# Minibinder design against YusO

The target is YusO, a bacterial helix-turn-helix transcriptional regulator. Its binding site here is a largely helical, hydrophobic surface with polar and charged edges.

Target sequence: MRRSERSREAATTDEAEALTLMRLVHLIEAANQDRATSSLDLRQRLVIQGLGLWGPTPIAAVGQRLGVSPSTMTGLADRLERGGYVERCRHPSDRRATVLALTRKGHRAFEGEKEYYKRLIAQALAQLDAGARGLVLRALAELPWAHGTPPQGRQETRGSDLRRSRATSRGVRVRRP

Starting binder, 70 residues in three helices: GEEEMEEWLKKAKEKFTKKYKKALEKDSEKESQEAIDGLAAAIAKYVEFYTGSKQKALQAFLVAKYLAGL

Folding the sequences together gives this model.
């Protein structure tokens, strides 16, 4: 057994690193293949994921949470609406604000992606022993992923301050279909 | 100590978030990848600090880089 115990440990460490890299390369390749067959790009998927987590959200807030410019966000919304994934509607208390919501097709896309990413994340974390896994998860805690901060019963937009000239600004009730 | 490491990590996460959002706004794949690498490196240092193991830190780097790129 002669390689010293230190030499054997070094060889075992190199093997463990190689196995981790091989498994991660496989996961990356699988994810890339799935993306290559998707009709949606990264930004479109991020919008769908966000709306699935936040619920109906003003377009401006979606853009702010995703870190994209208003013109980019308008283009994303147009493409997603043409694809049948989202629909636009007017904000109930601020006519100038447009809200994006997932359609039924959008919800199905969200649920399919959610299950897919849950599986990929579980497979990646399984490459770590339990102690290291806990540290990685603790390090990632409260990180605003690409989706921004999750909604917390997002009311009508911070809208508690937007155009809330409530009763005073609206002497007349407005009806909309 | 541990308190300093936790504060350092908090700052690294804030830096990542800012850089990643700017990279998305520019549609810059290069800058997105740089932000992801920085976060993964920070997580690796965090794991190394608590485990004392460069091997586990490397594994954590690769996993974190993959997760952040999803």
């Amino acid at each position: 057994m002669r390689r010293s115990e230190r030499s054997r440990e070094a060889a075992t460490t190199d093997e463990a690193e190689a196995l981790t890299l091989m498994r991660l390369v496989h996961l990356i390749e699988a994810a890339n293949q799935d993306r290559a067959t998707s009709s949606l790009d990264l930004r479109q998927r991020l919008v769908i994921q966000g709306l699935g987590l936040w619920g109906p959200t003003p377009i401006a807030a979606v853009g702010q949470r995703l870190g994209v410019s208003p013109s980019t966000m308008t283009g994303l919304a147009d493409r997603l609406e043409r694809g049948g994934y989202v629909e636009r509607c007017r904000h109930p208390s601020d006519r100038r604000a447009t809200v994006l919501a997932l359609t039924r097709k959008g919800h199905r896309a969200f649920e399919g992606e959610k299950e897919y990413y849950k599986r990929l994340i579980a497979q990646a974390l399984a490459q770590l022993d339990a102690g290291a896994r806990g540290l990685v998860l603790r390090a990632l805690a409260e990180l605003p992923w690409a989706h921004g901060t999750p909604p917390q019963g997002r009311q009508e937009t911070r809208g508690s301050d937007l155009r809330r000239s409530r009763a005073t600004s609206r002497g007349v009730r407005v009806r909309r279909p | 100590g541990e308190e300093e490491m936790e504060e350092w990590l908090k700052k690294a996460k804030e830096k990542f978030t800012k850089k990643y959002k700017k990279a998305l706004e520019k549609d810059s794949e290069k800058e997105s990848q740089e932000a992801i690498d920085g976060l993964a490196a920070a997580i690796a240092k965090y794991v190394e600090f608590y485990t004392g193991s460069k091997q586990k830190a490397l594994q954590a780097f690769l996993v974190a880089k993959y997760l952040a790129g999803l």

Initially, binder helix 3 lies against target L21, L24, I28, I121 and L125, while helix 2 covers target L135, V136, A139 and L140. Helix 1 reaches target L143 and R43. All structures and effects come from comparing computer predictions, not from measurement.

Each candidate is judged against the parent sequence, the best design up to that point. Only improvements are carried forward.

## F16M and Q55N

With F16M and Q55N, predicted binding gets worse. In the parent sequence, binder F16 rests on target L143, and binder Q55 grazes target T13, A16 and E17. The candidate cannot be placed reliably, so contacts cannot tell us which mutation matters.

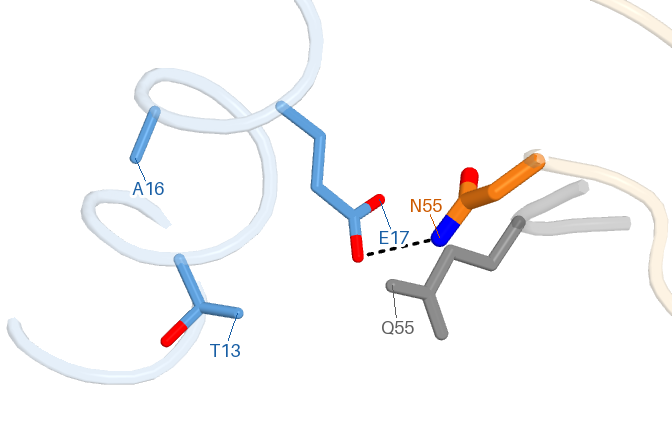
Q55N near target T13, A16 and E17, with the old side chain gray, the new one orange and target residues blue. Here and below, any dashes link polar atoms that lie close in one sampled model; only those that persist from model to model count as bonds in the text.

## F16Y, S32I and A68L

The F16Y, S32I and A68L candidate is a stronger predicted binder than the parent sequence, and replaces it. Binder L68 reaches target L140, where alanine had no steady contact. Binder Y16 leaves target L143 and only brushes W145, while position 32 still has no consistent partner.

The binder shifts: its T17 meets target W145, but its K21, L24 and D27 lose contacts with target G67 and R43. Added hydrophobic burial may explain the gain, though no mutation is isolated.

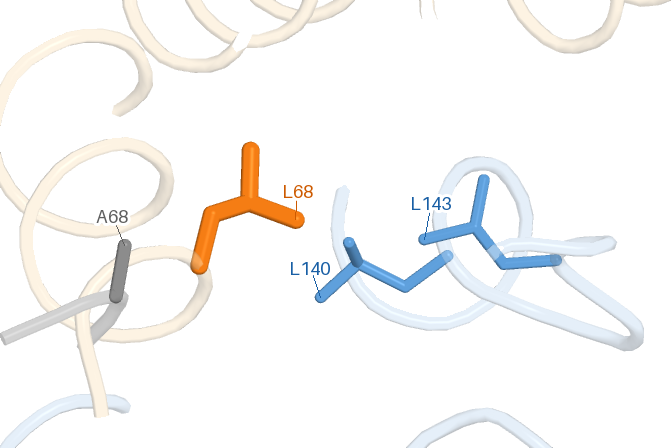
A68L beside target L140 and L143.

## L70E

L70E appears to impair predicted binding severely. Binder L70 lies against target Y117 and L120, whereas the glutamate candidate has no dependable placement. Burying a charge means stripping away its water, a cost this patch probably cannot repay.

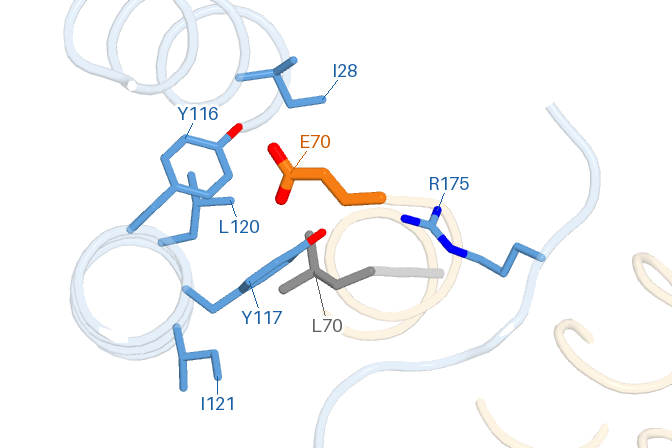
L70E overlaid on the parent pose, with target I28, Y116, Y117, L120, I121 and R175.

## A60S and Y66V

Modeled here are A60S and Y66V, which appear to enhance binding and are both kept. Binder S60, like alanine, only skims the surface. Binder Y66 touched target L24, I28 and A124; valine touches L24 and L120.

The pose shifts, adding a salt bridge from binder D27 to target R43 and a hydrogen bond from binder Q59 to target T20. Removing the bulky ring may let the binder resettle, but the two effects cannot be separated.

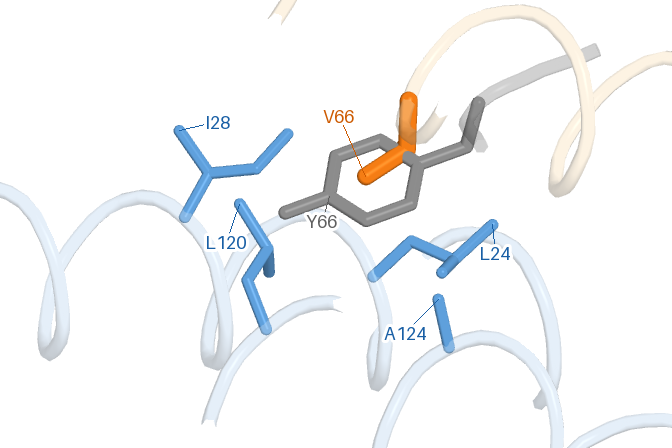
Y66V among target L24, I28, L120 and A124.

## D27I and I43D

The binder carrying D27I and I43D greatly underperforms the parent sequence in predicted binding. No reliable pose emerges. Binder D27 had paired with target R43, and binder I43 had covered target V136, A139 and L140. Either losing the salt bridge or pushing a charge into a nonpolar patch could be responsible.

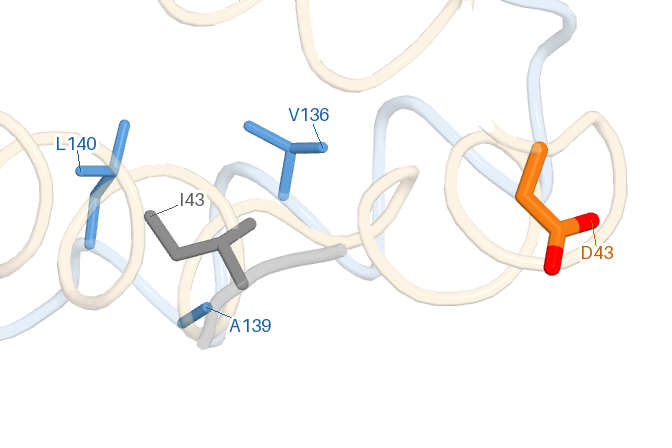
I43D overlaid on the parent pose, facing target V136, A139 and L140.

## E25D

For E25D, the computed effect on binding is favorable, and the mutation is kept. At the end of binder helix 1, aspartate preserves glutamate's hydrogen bonds to target R43 and S69, adds one to T72, and nestles against V68 and S69. Since the charge is unchanged, the shorter side chain probably positions its carboxylate better.

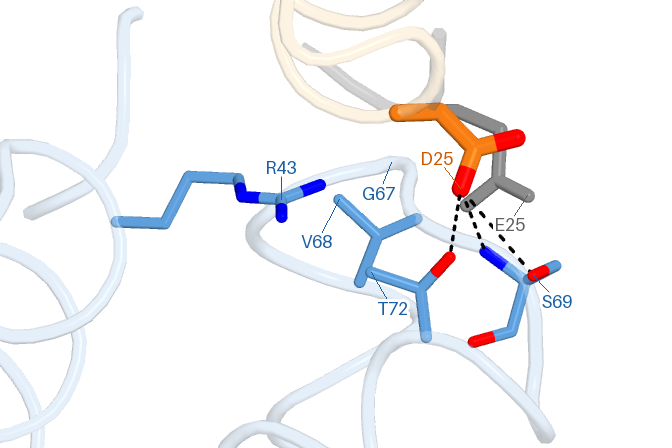
E25D with target R43, G67, V68, S69 and T72.

## T17F

When it comes to T17F, predicted binding gets worse. Both side chains on binder helix 1 contact target P144 and W145. Elsewhere, binder L58 gains packing with target E17, and binder K56 loses packing with target D129. These contacts do not clearly explain the decline.

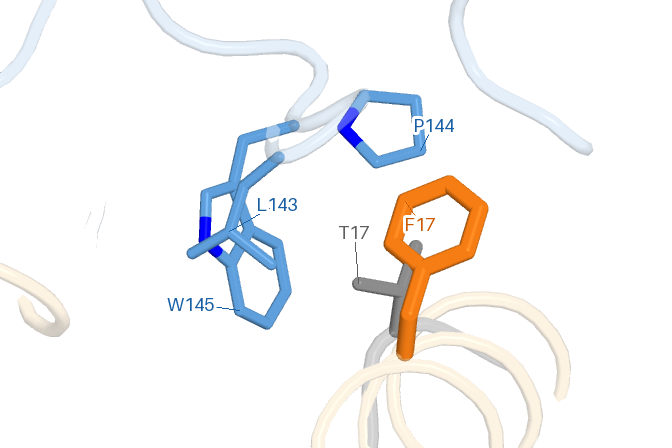
T17F beside target L143, P144 and W145.

## D25G and V63Y

Set against the parent sequence, the D25G and V63Y candidate is a much weaker predicted binder. Its placement is uncertain. Glycine removes the binder side chain that engaged target S69 and T72. Tyrosine may crowd the space that binder V63 occupied against target A124, L125 and L128. Either change could be costly.

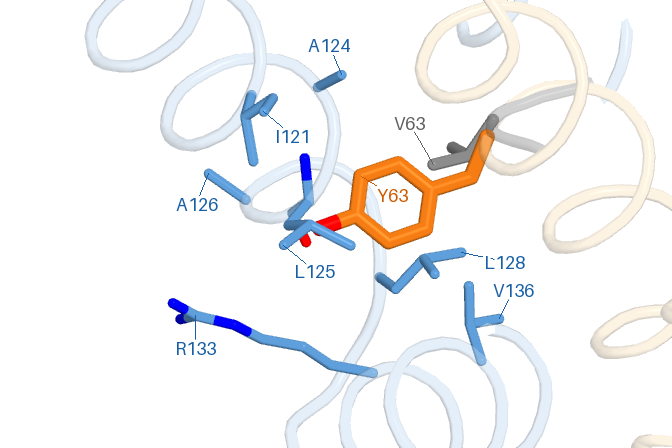
V63Y overlaid on the parent pose, near target residues including A124, L125 and L128.

## Y20F and Y46W

Y20F and Y46W appear to impair modeled binding. Binder F20 retains target W145 and adds L42 and L46. Binder W46 stays on target L135 and A139, exchanging a hydrogen bond to R138 for one to the L135 backbone. Meanwhile, binder K21 loses its hydrogen bond to target R65, and binder I43 leaves target V136. Such losses may outweigh the added packing.

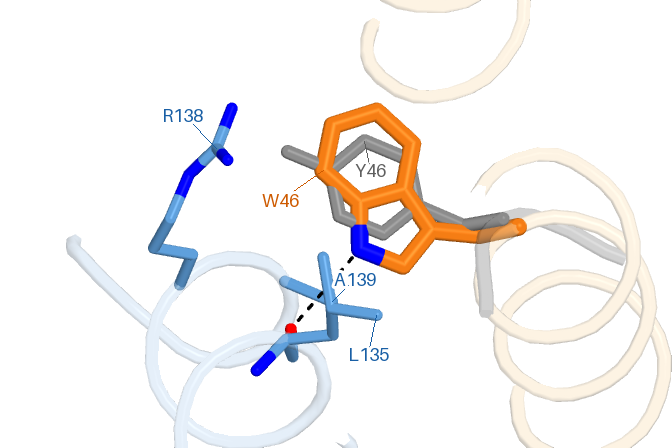
Y46W against target L135, R138 and A139.

## D25Q and V66I

This model contains D25Q and V66I, which appear to weaken predicted binding sharply. Binder Q25 holds no steady contact, giving up the network with target R43, S69 and T72. Binder I66 keeps target L24 but loses I28. The lost polar network is a plausible cause, although V66I may contribute.

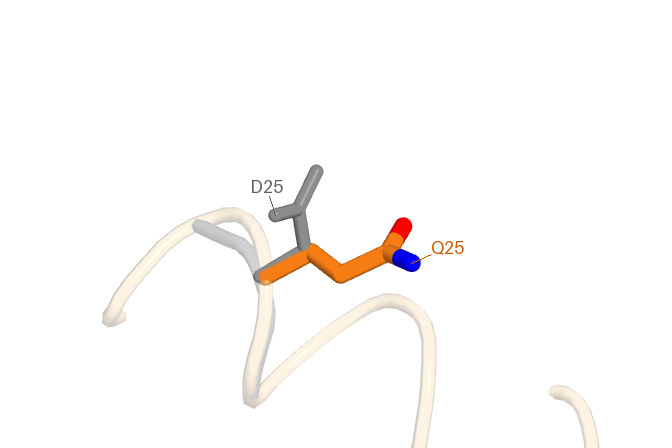
D25Q, with the parent binder overlaid on the new pose and no target residue close enough to draw.

## L24Y and V66M

Carrying L24Y and V66M, the binder falls far below the parent sequence in predicted binding. Binder L24 sat against target L42, R43 and L46, with a backbone hydrogen bond to R43; tyrosine instead meets target P150. Binder K21 also loses target R65, L66 and G67. Although binder M66 adds target L120 and A124, this apparently cannot offset the disruption along helix 1.

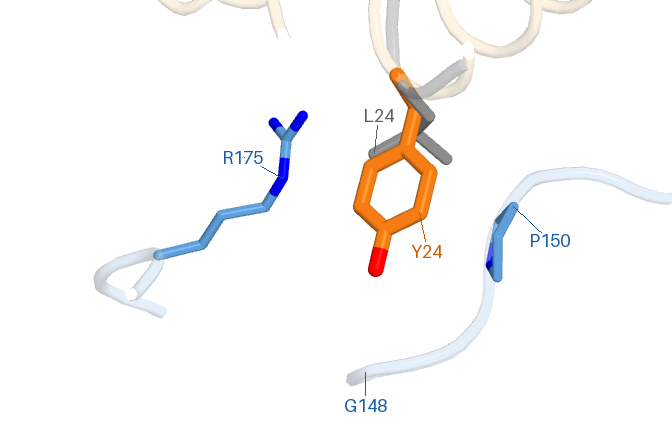
L24Y near target G148, P150 and R175, with the parent binder overlaid on the new pose.

## Y20R, V66L and L67W

For Y20R, V66L and L67W, the computed effect on binding is strongly unfavorable. No trustworthy arrangement results. Previously, binder Y20 met target W145, binder V66 met target L24 and I28, and binder L67 met target I121 and L125. New charge or extra bulk could disturb these hydrophobic contacts.

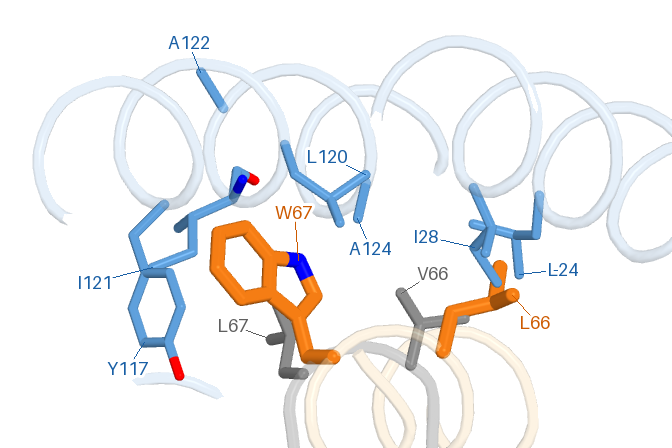
L67W and V66L overlaid on the parent pose, near target residues including L24, I28, I121 and A124.

## S60A and L67I

With S60A and L67I, predicted binding gets better, and both are carried forward. Binder position 60 returns to alanine and remains peripheral. Binder I67 keeps target I121 and L125 while adding L140. Along the same helix, binder Q55 and L58 gain packing with target E17 and L21, respectively. Isoleucine is leucine's size but branches nearer the backbone, so shape may help, though S60A could share the credit.

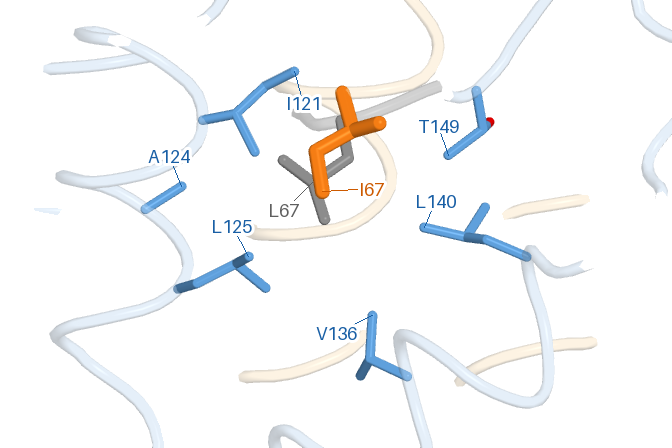
L67I among target I121, A124, L125, V136, L140 and T149.

## E6W

The E6W candidate is predicted to bind about as well as the parent sequence, and is not kept. On binder helix 1, glutamate only grazed target R138, whereas tryptophan lies against it. Binder I43 also regains target V136. Extra contact does not necessarily improve a prediction.

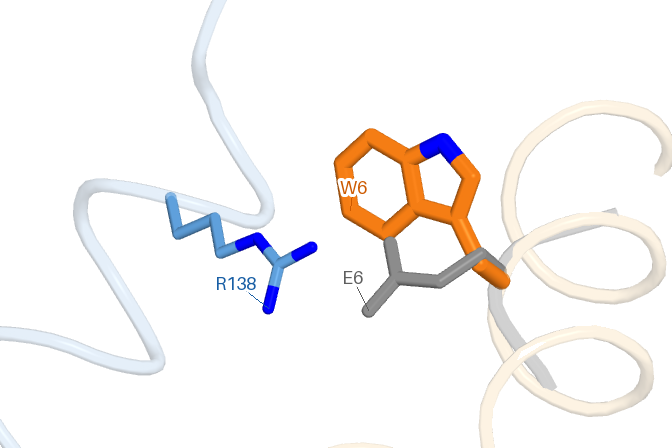
E6W beside target R138.

## I67F

I67F appears to impair predicted binding greatly. Binder F67 retains target I121 and L140 but loses L125, and binder K65 leaves target I28. Both side chains are hydrophobic, so the larger, rigid ring probably fits this space poorly.

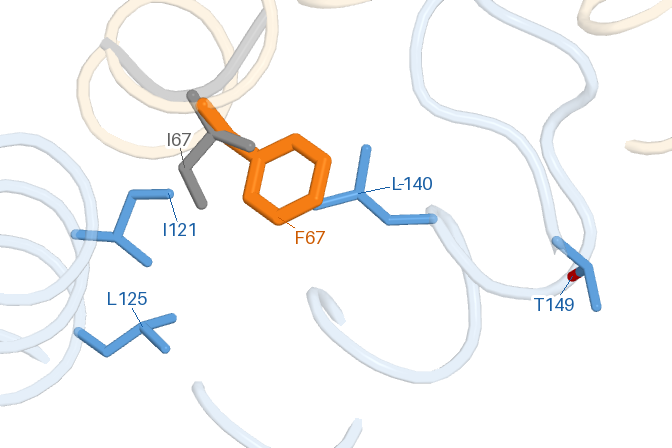
I67F with target I121, L125, L140 and T149.

## The resulting design

The best design is the S60A and L67I candidate. Relative to the start, it carries F16Y, E25D, S32I, Y66V, L67I and A68L. Its predicted binding is far better, and its interface is modeled with confidence.

Final sequence: GEEEMEEWLKKAKEKYTKKYKKALDKDSEKEIQEAIDGLAAAIAKYVEFYTGSKQKALQAFLVAKVILGL

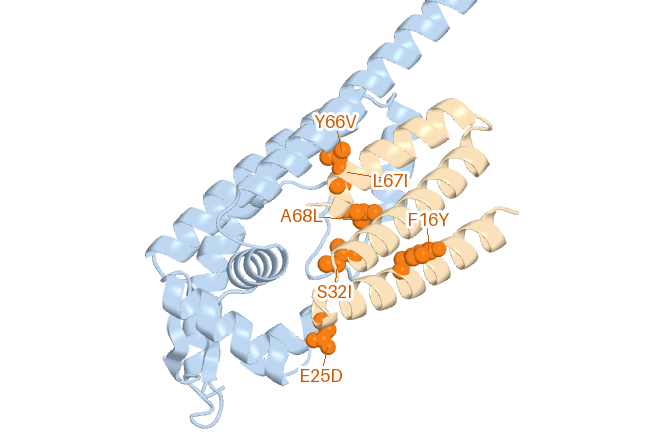
The final complex, with the target pale blue, the binder pale orange and side chains that differ from the start as orange spheres.

## What YusO wants from a binder

The predictions favor a closely fitted hydrophobic face. Binder I67 meets target I121, L125 and L140, while binder L70 covers target Y117, L120 and I121. Compact valines at binder positions 63 and 66 adjoin target A124, and binder I43 and L68 meet target L140. Evidence for these last four positions comes only from combined mutations.

They also favor a polar anchor: a short acidic side chain at binder position 25 for target S69 and T72. Beside it in the best design, binder L24 rests on target L42 and L46, and binder D27 pairs with target R43.

The predictions argue against glutamate at binder position 70 and phenylalanine at 17 or 67. Less directly, they disfavor charge at 43, tyrosine at 24 or 63, and losing the carboxylate at 25. Matching each side chain's shape and polarity to its patch appears more useful than adding bulk.